On its exposed flank, the bacterial enzyme pyridoxine 5'-phosphate synthase offers a binder three kinds of surface side by side: a greasy patch on its helices, a strand edge with open backbone, and scattered acidic and basic side chains. The binder here is a nanobody, which reaches this surface mostly with its third loop (CDR3), helped by the first two. Nothing in these pages was measured at the bench; structures and outcomes alike are computed predictions. Residues are numbered sequentially along each chain.

Target sequence: MASRRDRVAEAVARLRDAGIRVATFLDPEASEIDASVAIGVDAVELHTGRFAEAPEGRDRDRELEALRSASARIVSAGIGLHAGHGLNYRNVREVAAIPEMAELNIGHAIVCRAVFVGLEQAVREMRGRIEAAF
Starting nanobody: QVQLQESGGGLVQAGGSLRLSCAVSGSTEGIIINGWYRQAPGKQREFVASINRNGGTNYRDSVKGRFTISRDNAKNTVYLQMNSLKPEDTAVYYCNAISLWIGPKFRRETYWGQGTQVTVSS

This is the structural model for those sequences.
């Protein structure tokens, strides 16, 4: 990992020198975040799948707290904070409310909703849910 | 894409009042929060007040009851009414806006004004 990490870090530096912004897509775990910090990325996108799939109650609360903890770690490192995967109209508010959340990647839920109400309305509805988090 | 211009600052005696204005222009449809911050010489910029899209407000404890944030959506202008001013309120006051931009992804952007000086003499 350390040798592979060094090669990845060099590639990231080359991309950034060329003006390309680099982000990693990671589970919300401290070791994953620390690896991204060491690589020198511009942002981390936290994988929200565990939260999105967790049963209501204690399991969901634990996954949300994992996202909050990971988010704080990313922000403390001065790195852009993104999130995505499995976000939908029912769960997006809590993730959007995480301090310093800069970008949300939401696709599947919007397309599914658009089948019923059209893409413009599906996007408008998601915007409303995200706005409610502030 | 959002531009903010503060006005209404100046010199005022302790106990006096000022009303700051923040003219907001550009792509304003995406704005979800407007706020006021201040920075005294040698200090970090600090939160003063905010107002969200629904009209909910939040204030720094030290200004609560003396300052009021408001918004006129028809004029795209945000106000900070400052009453019972004290010398410690002396600072450059900045308005800001947080916008939710929708393109390929849902992105949050923050915009700042240039600032207006408020000086409270004892």
């Amino acid at each position: 990992m350390a040798s592979r990490r060094d090669r990845v870090a060099e590639a990231v530096a080359r991309l950034r020198d060329a003006g390309i912004r680099v982000a990693t897509f990671l589970d919300p775990e401290a070791s994953e975040i620390d690896a991204s910090v060491a690589i020198g990325v511009d942002a981390v996108e936290l994988h929200t799948g565990r939260f999105a799939e967790a049963p209501e109650g204690r399991d969901r609360d634990r996954e949300l707290e994992a996202l909050r903890s990971a988010s704080a770690r990313i922000v403390s490192a001065g790195i852009g904070l993104h999130a995505g995967h499995g976000l939908n109209y029912r769960n997006v508010r809590e993730v959007a409310a995480i301090p310093e959340m800069a970008e949300l990647n939401i696709g599947h839920a919007i397309v599914c909703r658009a089948v019923f109400v059209g893409l413009e309305q599906a996007v408008r509805e998601m915007r409303g849910r995200i706005e409610a988090a502030f | 894409q959002v531009q903010l211009q503060e006005s209404g600052g100046g010199l005022v005696q302790a106990g006096g009042s000022l009303r700051l204005s923040c003219a907001v222009s550009g792509s304003t449809e995406g704005i979800i929060i407007n706020g006021w911050y201040r920075q005294a010489p040698g200090k970090q910029r600090e939160f003063v007040a905010s107002i969200n899209r629904n009209g909910g407000t939040n204030y720094r404890d030290s200004v609560k009851g003396r300052f009021t944030i408001s918004r006129d959506n028809a004029k795209n202008t945000v106000y900070l009414q400052m009453n019972s001013l004290k010398p410690e309120d002396t600072a450059v006051y900045y308005c800001n806006a947080i916008s939710l931009w929708i393109g390929p992804k849902f992105r949050r952007e923050t915009y700042w004004g240039q600032g207006t000086q408020v000086t409270v003499s004892s």

In the starting model, the binder's Phe106 sits on the target's Ile106, Ile110, Met126 and Ile130, and its backbone pairs with that of the target's Leu104. Nearby, the binder's Lys105 and Arg107 form salt bridges with the target's Glu103. The binder's Ile32 and Ile33, in CDR1, lie against the target's Phe134, and its Arg53, in CDR2, forms a salt bridge with the target's Glu131. Each variant below is built on the best design so far.

The first variant places valine in place of Ile102 and tyrosine in place of Phe106, both in CDR3. Ile102 touches the target's Val123 and Arg127; Phe106 fills the greasy patch. What the double variant does to predicted binding, relative to the best design so far, is essentially nothing, so the starting design stands. Val102 loses Val123, while Tyr106 keeps its old contacts and adds a side-chain hydrogen bond to the backbone of Val123. Perhaps the new polar contact offsets the smaller side chain.

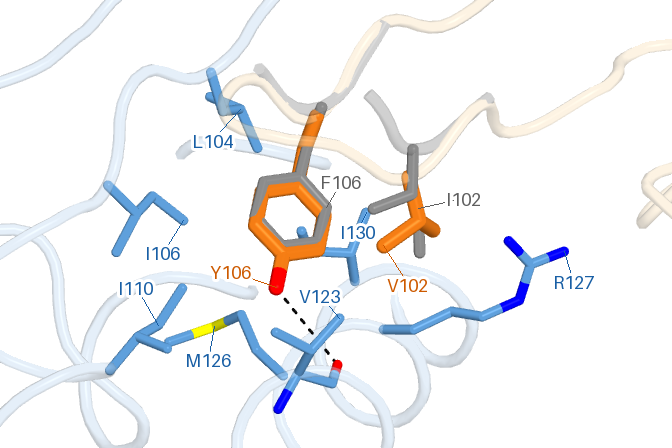
Valine in place of Ile102 and tyrosine in place of Phe106, with old side chains in gray, new ones in orange and the target's residues, including Val123, Met126 and Arg127, in blue. The close-ups each come from a single predicted structure, whose polar contacts are dashed; the description keeps to bonds found in a majority of the models.

The next variant carries four substitutions: histidine in place of Gly30, aspartate in place of Asn52, arginine in place of Lys105 and serine in place of Arg107. Gly30 makes a backbone hydrogen bond to the target's Arg127, Asn52 just reaches Phe134, and the two basic residues hold Glu103. The thing to know about this combination is that it is predicted to leave the interaction with the target alone, and it is not adopted. His30 only grazes Arg127 and Asp52 has no steady contact. Arg105 keeps the salt bridge to Glu103 and gains a hydrogen bond to His82, while Ser107 merely rests against Glu103. The positive charge retained at position 105 may compensate for the one lost at 107.

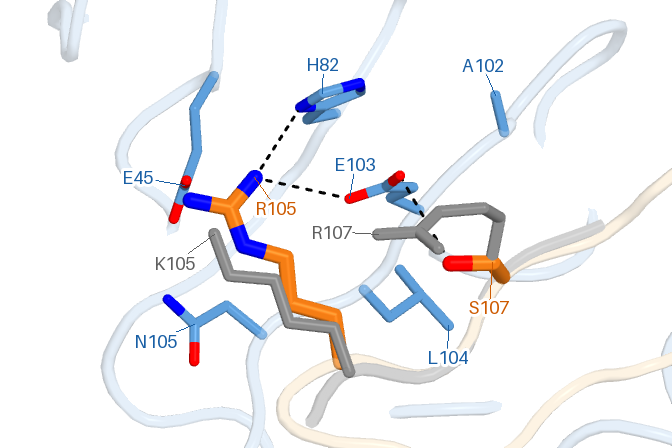
Arginine in place of Lys105 and serine in place of Arg107, near the target's His82 and Glu103.

A single substitution follows: asparagine in place of Gly30, whose backbone hydrogen-bonds to the target's Arg127. Once Asn30 is in the sequence, predicted affinity is higher, and the substitution is carried forward. Yet the modelled hydrogen bond disappears, leaving only a light touch on Arg127. The contacts do not explain the gain.

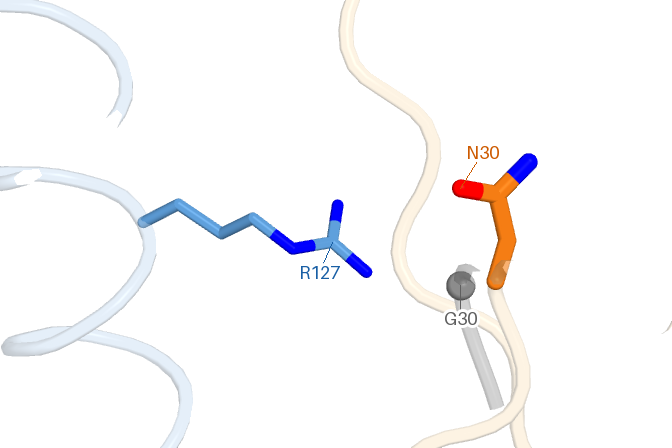
Asparagine in place of Gly30, beside the target's Arg127.

Another variant combines lysine in place of Ile32, arginine in place of Leu100, isoleucine in place of Phe106 and serine in place of Arg108. Ile32 lies against the target's Glu131 and Phe134; Leu100 touches Arg127 and Ile130 and makes a backbone hydrogen bond to Arg127. Phe106 fills the greasy patch, and Arg108 forms a salt bridge with Glu100, besides pairing backbones with Ala102. Due to these four substitutions, the interaction is predicted to be severely undermined, and the Asn30 design remains the best. The model no longer places the new residues reliably, so there are no contacts to compare. One likely problem is Arg100, which would bring positive charge close to the target's Arg127.

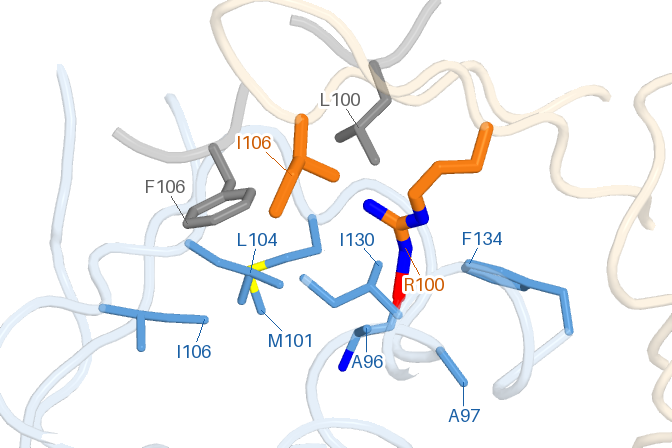
Arginine in place of Leu100 and isoleucine in place of Phe106, near the target's Leu104, Ile106 and Ile130.

Four substitutions come together again: arginine in place of Gly56, valine in place of Ile102, leucine in place of Pro104 and methionine in place of Phe106. Gly56 and Pro104 have no steady contacts, Ile102 touches the target's Arg127, and Phe106 covers the greasy patch. What this variant does to predicted binding, relative to the best design so far, is improve it, and all four changes are kept. Arg56 still touches nothing steadily. Val102 now meets Met126 as well as Arg127, and Leu104 pairs backbones with Gly107 and lies against Gly107 and Ile110. Met106 keeps its backbone pairing with the target's Leu104 but shifts its side chain toward Glu103, Leu104 and Ile130. The greasy side chain gained at position 104 may contribute, though no single change can be credited.

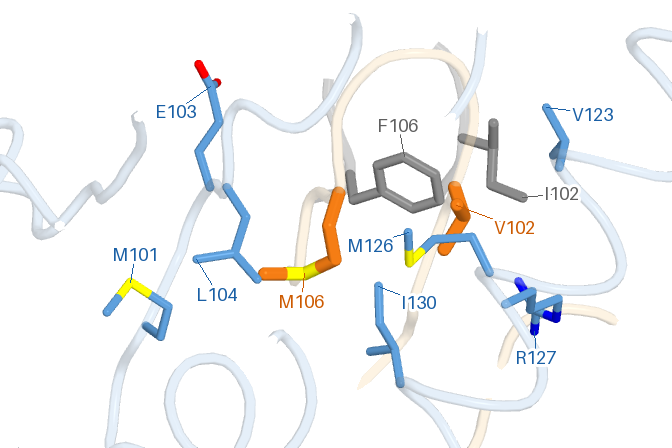
Valine in place of Ile102 and methionine in place of Phe106, near the target's Glu103, Leu104, Met126 and Ile130.

The following variant puts isoleucine in place of Leu100 and aspartate in place of Val102. Leu100 rests on the target's Ile130 and hydrogen-bonds to Arg127 through its backbone; Val102 touches Met126 and Arg127. The thing to know about this pair is that it is predicted to weaken the interaction with the target drastically, so neither change is kept. No dependable placement emerges for the new residues. Asp102 is the more radical change, since it sets a charged group against greasy Met126, a cost that nearby Arg127 apparently does not repay.

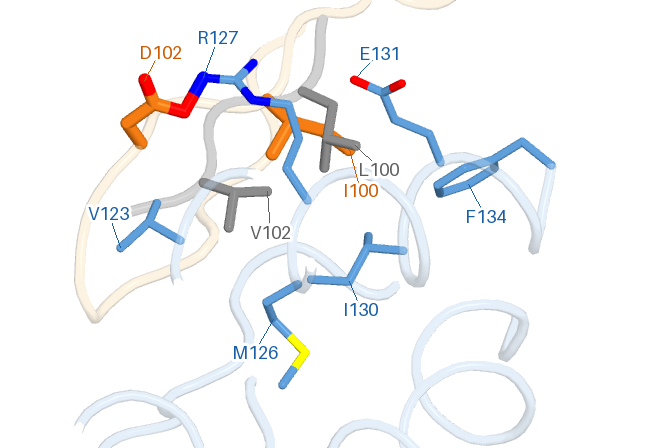
Isoleucine in place of Leu100 and aspartate in place of Val102, near the target's Met126, Arg127 and Ile130.

Now tyrosine stands in place of Lys105 and asparagine in place of Met106. Lys105 forms a salt bridge with the target's Glu103 and leans on Asn105; Met106 touches Glu103, Leu104 and Ile130. Once both substitutions are in the sequence, predicted affinity is much lower, and the best design so far is unchanged. The new side chains cannot be placed with confidence. The pair removes both a positive charge facing Glu103 and a greasy side chain facing Ile130, and either loss could plausibly hurt.

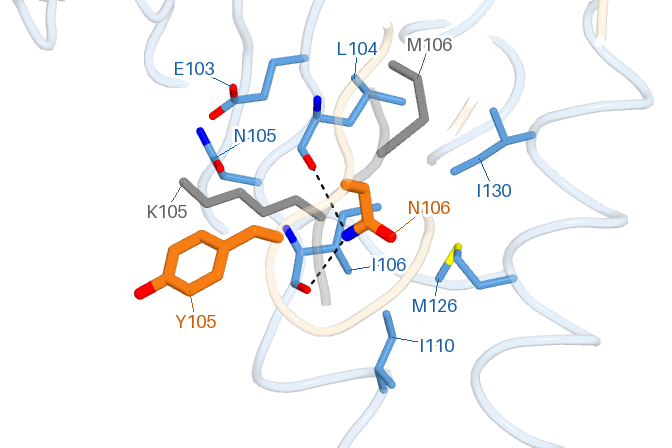
Tyrosine in place of Lys105 and asparagine in place of Met106, near the target's Glu103, Asn105 and Ile130.

A broader variant has tyrosine in place of Glu29, tyrosine in place of Leu104, lysine in place of Arg107 and isoleucine in place of Arg108. Glu29 grazes the target's Arg127, Leu104 pairs with Gly107 and covers Ile110, and Arg107 lies on Glu103. Arg108 touches Met101 and Phe134, with a side-chain hydrogen bond to the backbone of Met101. Due to these substitutions, the interaction is, by prediction, neither reinforced nor undermined, and the design is not adopted. Both tyrosines lack steady contacts, and Lys107 stays on Glu103. Ile108 loses the side-chain hydrogen bond but keeps its backbone pairing with Ala102 and lies on Met101, Ala102 and Phe134. Its greasy contacts may make up for part of what is lost.

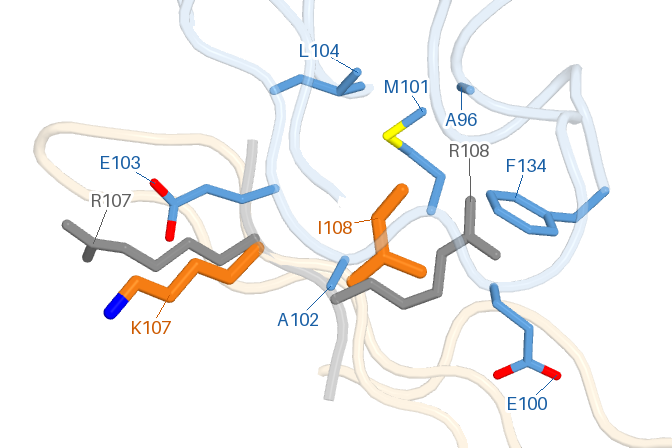
Lysine in place of Arg107 and isoleucine in place of Arg108, near the target's Met101, Ala102, Glu103 and Phe134.

Isoleucine in place of Arg108 returns, this time with glutamine in place of Leu100, the residue that rests on the target's Ile130. What this pair does to predicted binding, relative to the best design so far, is reduce it greatly, and neither change is kept. The modelled pose is too uncertain to read contacts from. Since Ile108 is tolerated in the previous variant, suspicion falls on Gln100, a polar side chain facing a greasy neighbor, though it is never tested alone.

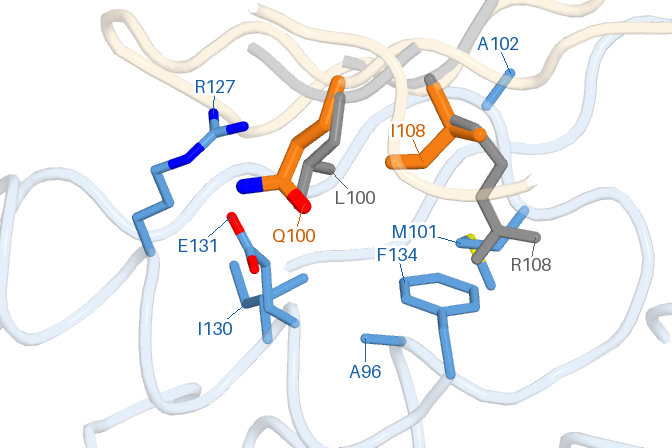
Glutamine in place of Leu100 and isoleucine in place of Arg108, laid onto the earlier design's pose, near the target's Met101, Arg127, Ile130 and Phe134.

Next come leucine in place of Asn52, asparagine in place of Arg53, valine in place of Leu104 and leucine in place of Met106. Asn52 brushes the target's Phe134, and Arg53 forms a salt bridge with Glu131 despite the like charge of Arg127 nearby. Leu104 covers Gly107 and Ile110, and Met106 covers Glu103, Leu104 and Ile130. The thing to know about this combination is that it is predicted to weaken the interaction with the target severely, so all four are dropped. No trustworthy contacts remain to inspect. Asn53, being uncharged, cannot replace the salt bridge to Glu131, which may be part of the cost.

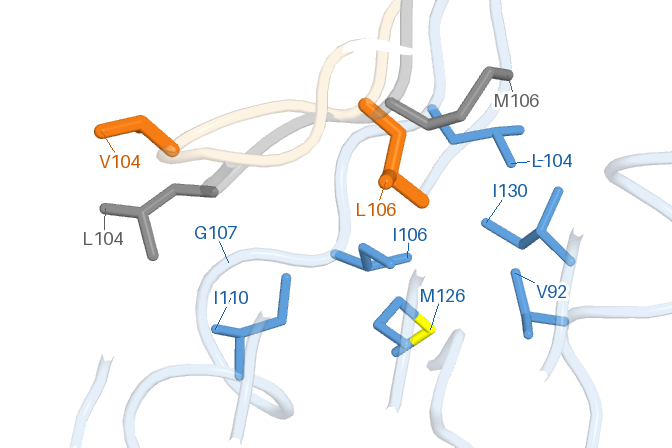
Valine in place of Leu104 and leucine in place of Met106, near the target's Leu104, Gly107, Ile110 and Ile130.

Arginine in place of Lys105 is now tried by itself. Lys105 forms a salt bridge with the target's Glu103 and touches Asn105. Once Arg105 is in the sequence, affinity is predicted to be unchanged, and lysine stays for now. Arg105 keeps both the salt bridge and the contact with Asn105, as might be expected when one positive charge replaces another.

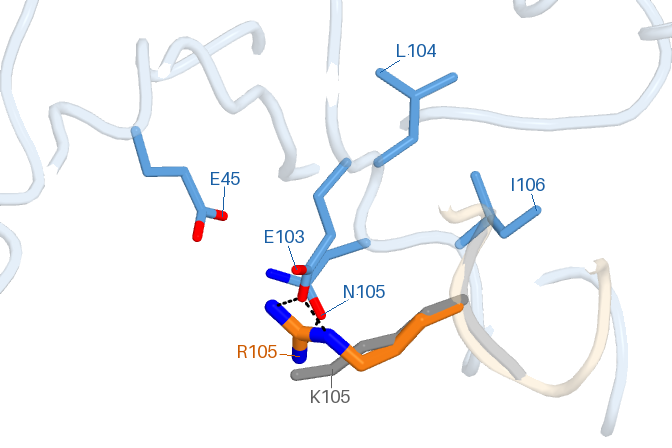
Arginine in place of Lys105, near the target's Glu45, Glu103 and Asn105.

Two greasy residues change in the next variant: valine in place of Ile32 and leucine in place of Met106. Ile32 lies on the target's Glu131 and Phe134, Met106 on Glu103, Leu104 and Ile130. Due to this pair, the interaction is predicted to be undermined, and neither change is adopted. Val32 keeps both of its contacts. Leu106 keeps its backbone pairing and its hold on Leu104 and Ile130 but loses Glu103, so a difference in side-chain shape at position 106 may matter.

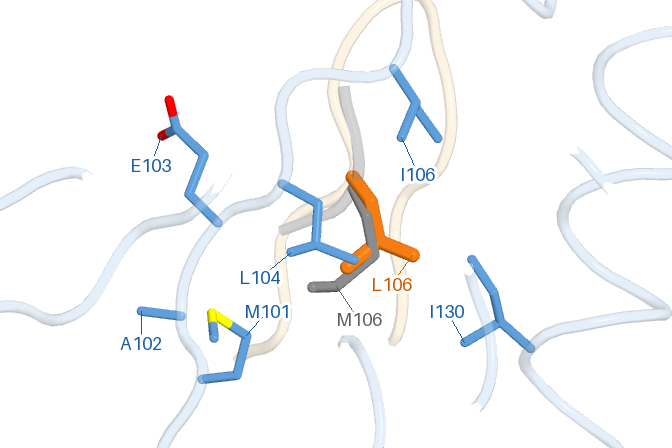
Leucine in place of Met106, near the target's Glu103, Leu104 and Ile130.

Position 32 changes again, to leucine in place of Ile32, together with alanine in place of Val102, which touches the target's Met126 and Arg127. What this pair does to predicted binding, relative to the best design so far, is reduce it, and the design is set aside. Leu32 keeps Glu131 and Phe134, but Ala102 loses Met126. Elsewhere, the binder's Leu104 loses its backbone pairing with Gly107, and Met106 moves off Glu103 and Leu104 onto Met126. Alanine may simply be too small to fill the space at 102.

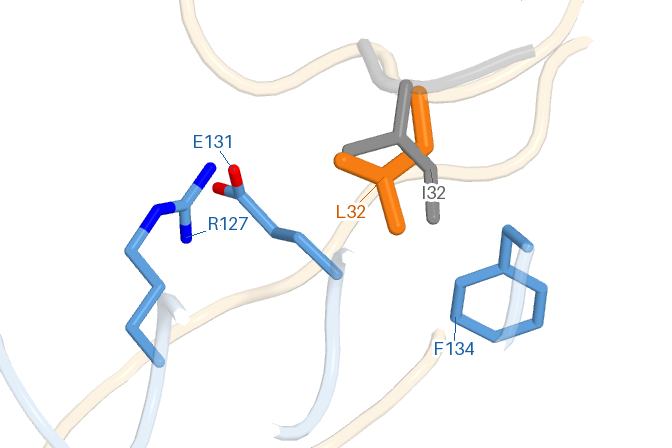
Leucine in place of Ile32, near the target's Glu131 and Phe134.

Two substitutions seen before now meet: valine in place of Ile32 and arginine in place of Lys105. Ile32 touches the target's Glu131 and Phe134, and Lys105 forms its salt bridge with Glu103. The thing to know about this pair is that it is predicted to strengthen the interaction with the target, and both changes are carried forward. Val32 keeps its contacts, Arg105 now forms salt bridges with both Glu45 and Glu103, and the binder's Ile98 and Leu100 gain contact with Phe134. The second acidic partner may help, but Arg105 alone changes nothing, and Val32 alone is untested.

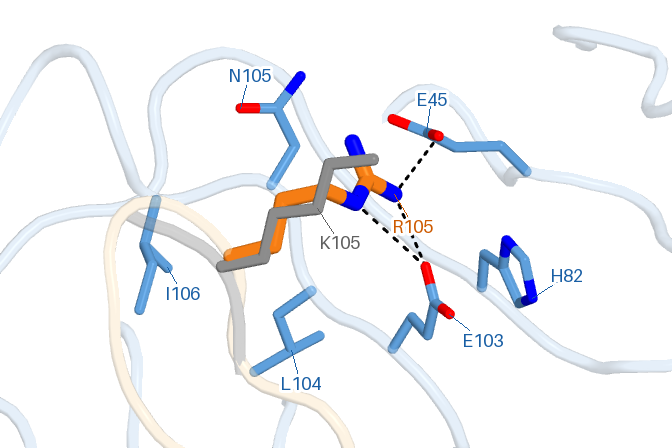
Arginine in place of Lys105, near the target's Glu45, His82, Glu103 and Asn105.

The next variant has isoleucine in place of Leu100 and threonine in place of Trp101. Leu100 touches the target's Arg127, Ile130 and Phe134 and makes a backbone hydrogen bond to Arg127; Trp101 only skims Arg127. Once both substitutions are in the sequence, predicted affinity is higher, and both are kept. Ile100 retains the backbone hydrogen bond and Phe134 but gives up its packing on Arg127 and Ile130, Thr101 still skims Arg127, and Arg108 loses Phe134. Contacts that shrink do not account for the gain.

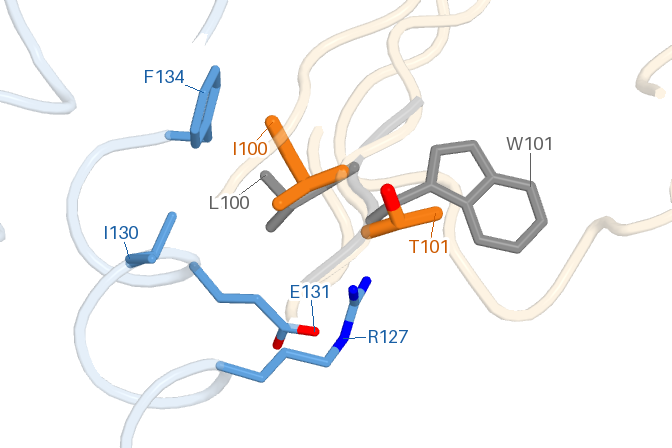
Isoleucine in place of Leu100 and threonine in place of Trp101, near the target's Arg127, Ile130 and Phe134.

This last variant is the best design overall, predicted to bind far better than the starting nanobody, although its modelled interface is only moderately certain. It carries Asn30, Val32, Arg56, Ile100, Thr101, Val102, Leu104, Arg105 and Met106.

Final nanobody: QVQLQESGGGLVQAGGSLRLSCAVSGSTENIVINGWYRQAPGKQREFVASINRNGRTNYRDSVKGRFTISRDNAKNTVYLQMNSLKPEDTAVYYCNAISITVGLRMRRETYWGQGTQVTVSS

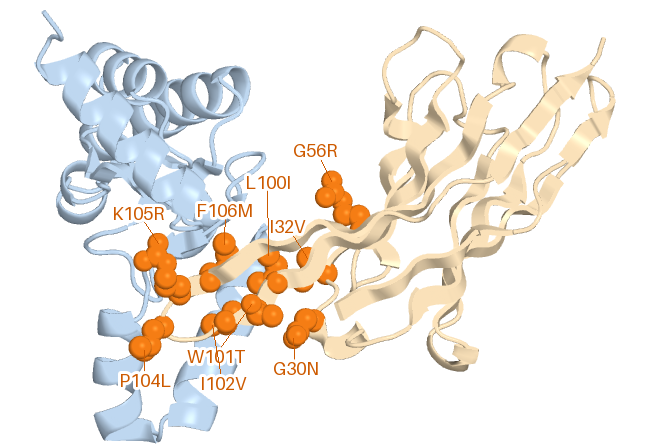
The whole final complex, with the target in pale blue, the binder in pale orange and the side chains that differ from the start as orange spheres.

What the predictions favor for this target is a CDR3 that is greasy at its center and positively charged beside it. Position 105 calls for a basic side chain facing Glu103: lysine and arginine are interchangeable when swapped alone, and arginine can also reach Glu45. Position 102 suits valine, while alanine and aspartate appear only in weaker variants. Position 100 accepts leucine or isoleucine; arginine and glutamine there accompany severe losses. Position 106 favors methionine in the final setting. Phenylalanine and tyrosine serve about equally in the starting one, but leucine, isoleucine and asparagine occur only in variants that lose ground, so greasiness alone is not enough. Leucine at 104 belongs to the best design, though tyrosine is tolerated in one combination.

Around this core, position 32 wants a greasy side chain against Phe134, with valine present in the best design, and Arg53 is worth keeping for its salt bridge to Glu131. Asn30 is the only substitution shown to help by itself, for reasons the contacts leave open. The things to avoid are positive charge at 100, near Arg127, negative charge at 102, and polar side chains where the binder meets Ile130. Most of these lessons come from substitutions made together, so they are best treated as leads to test one at a time.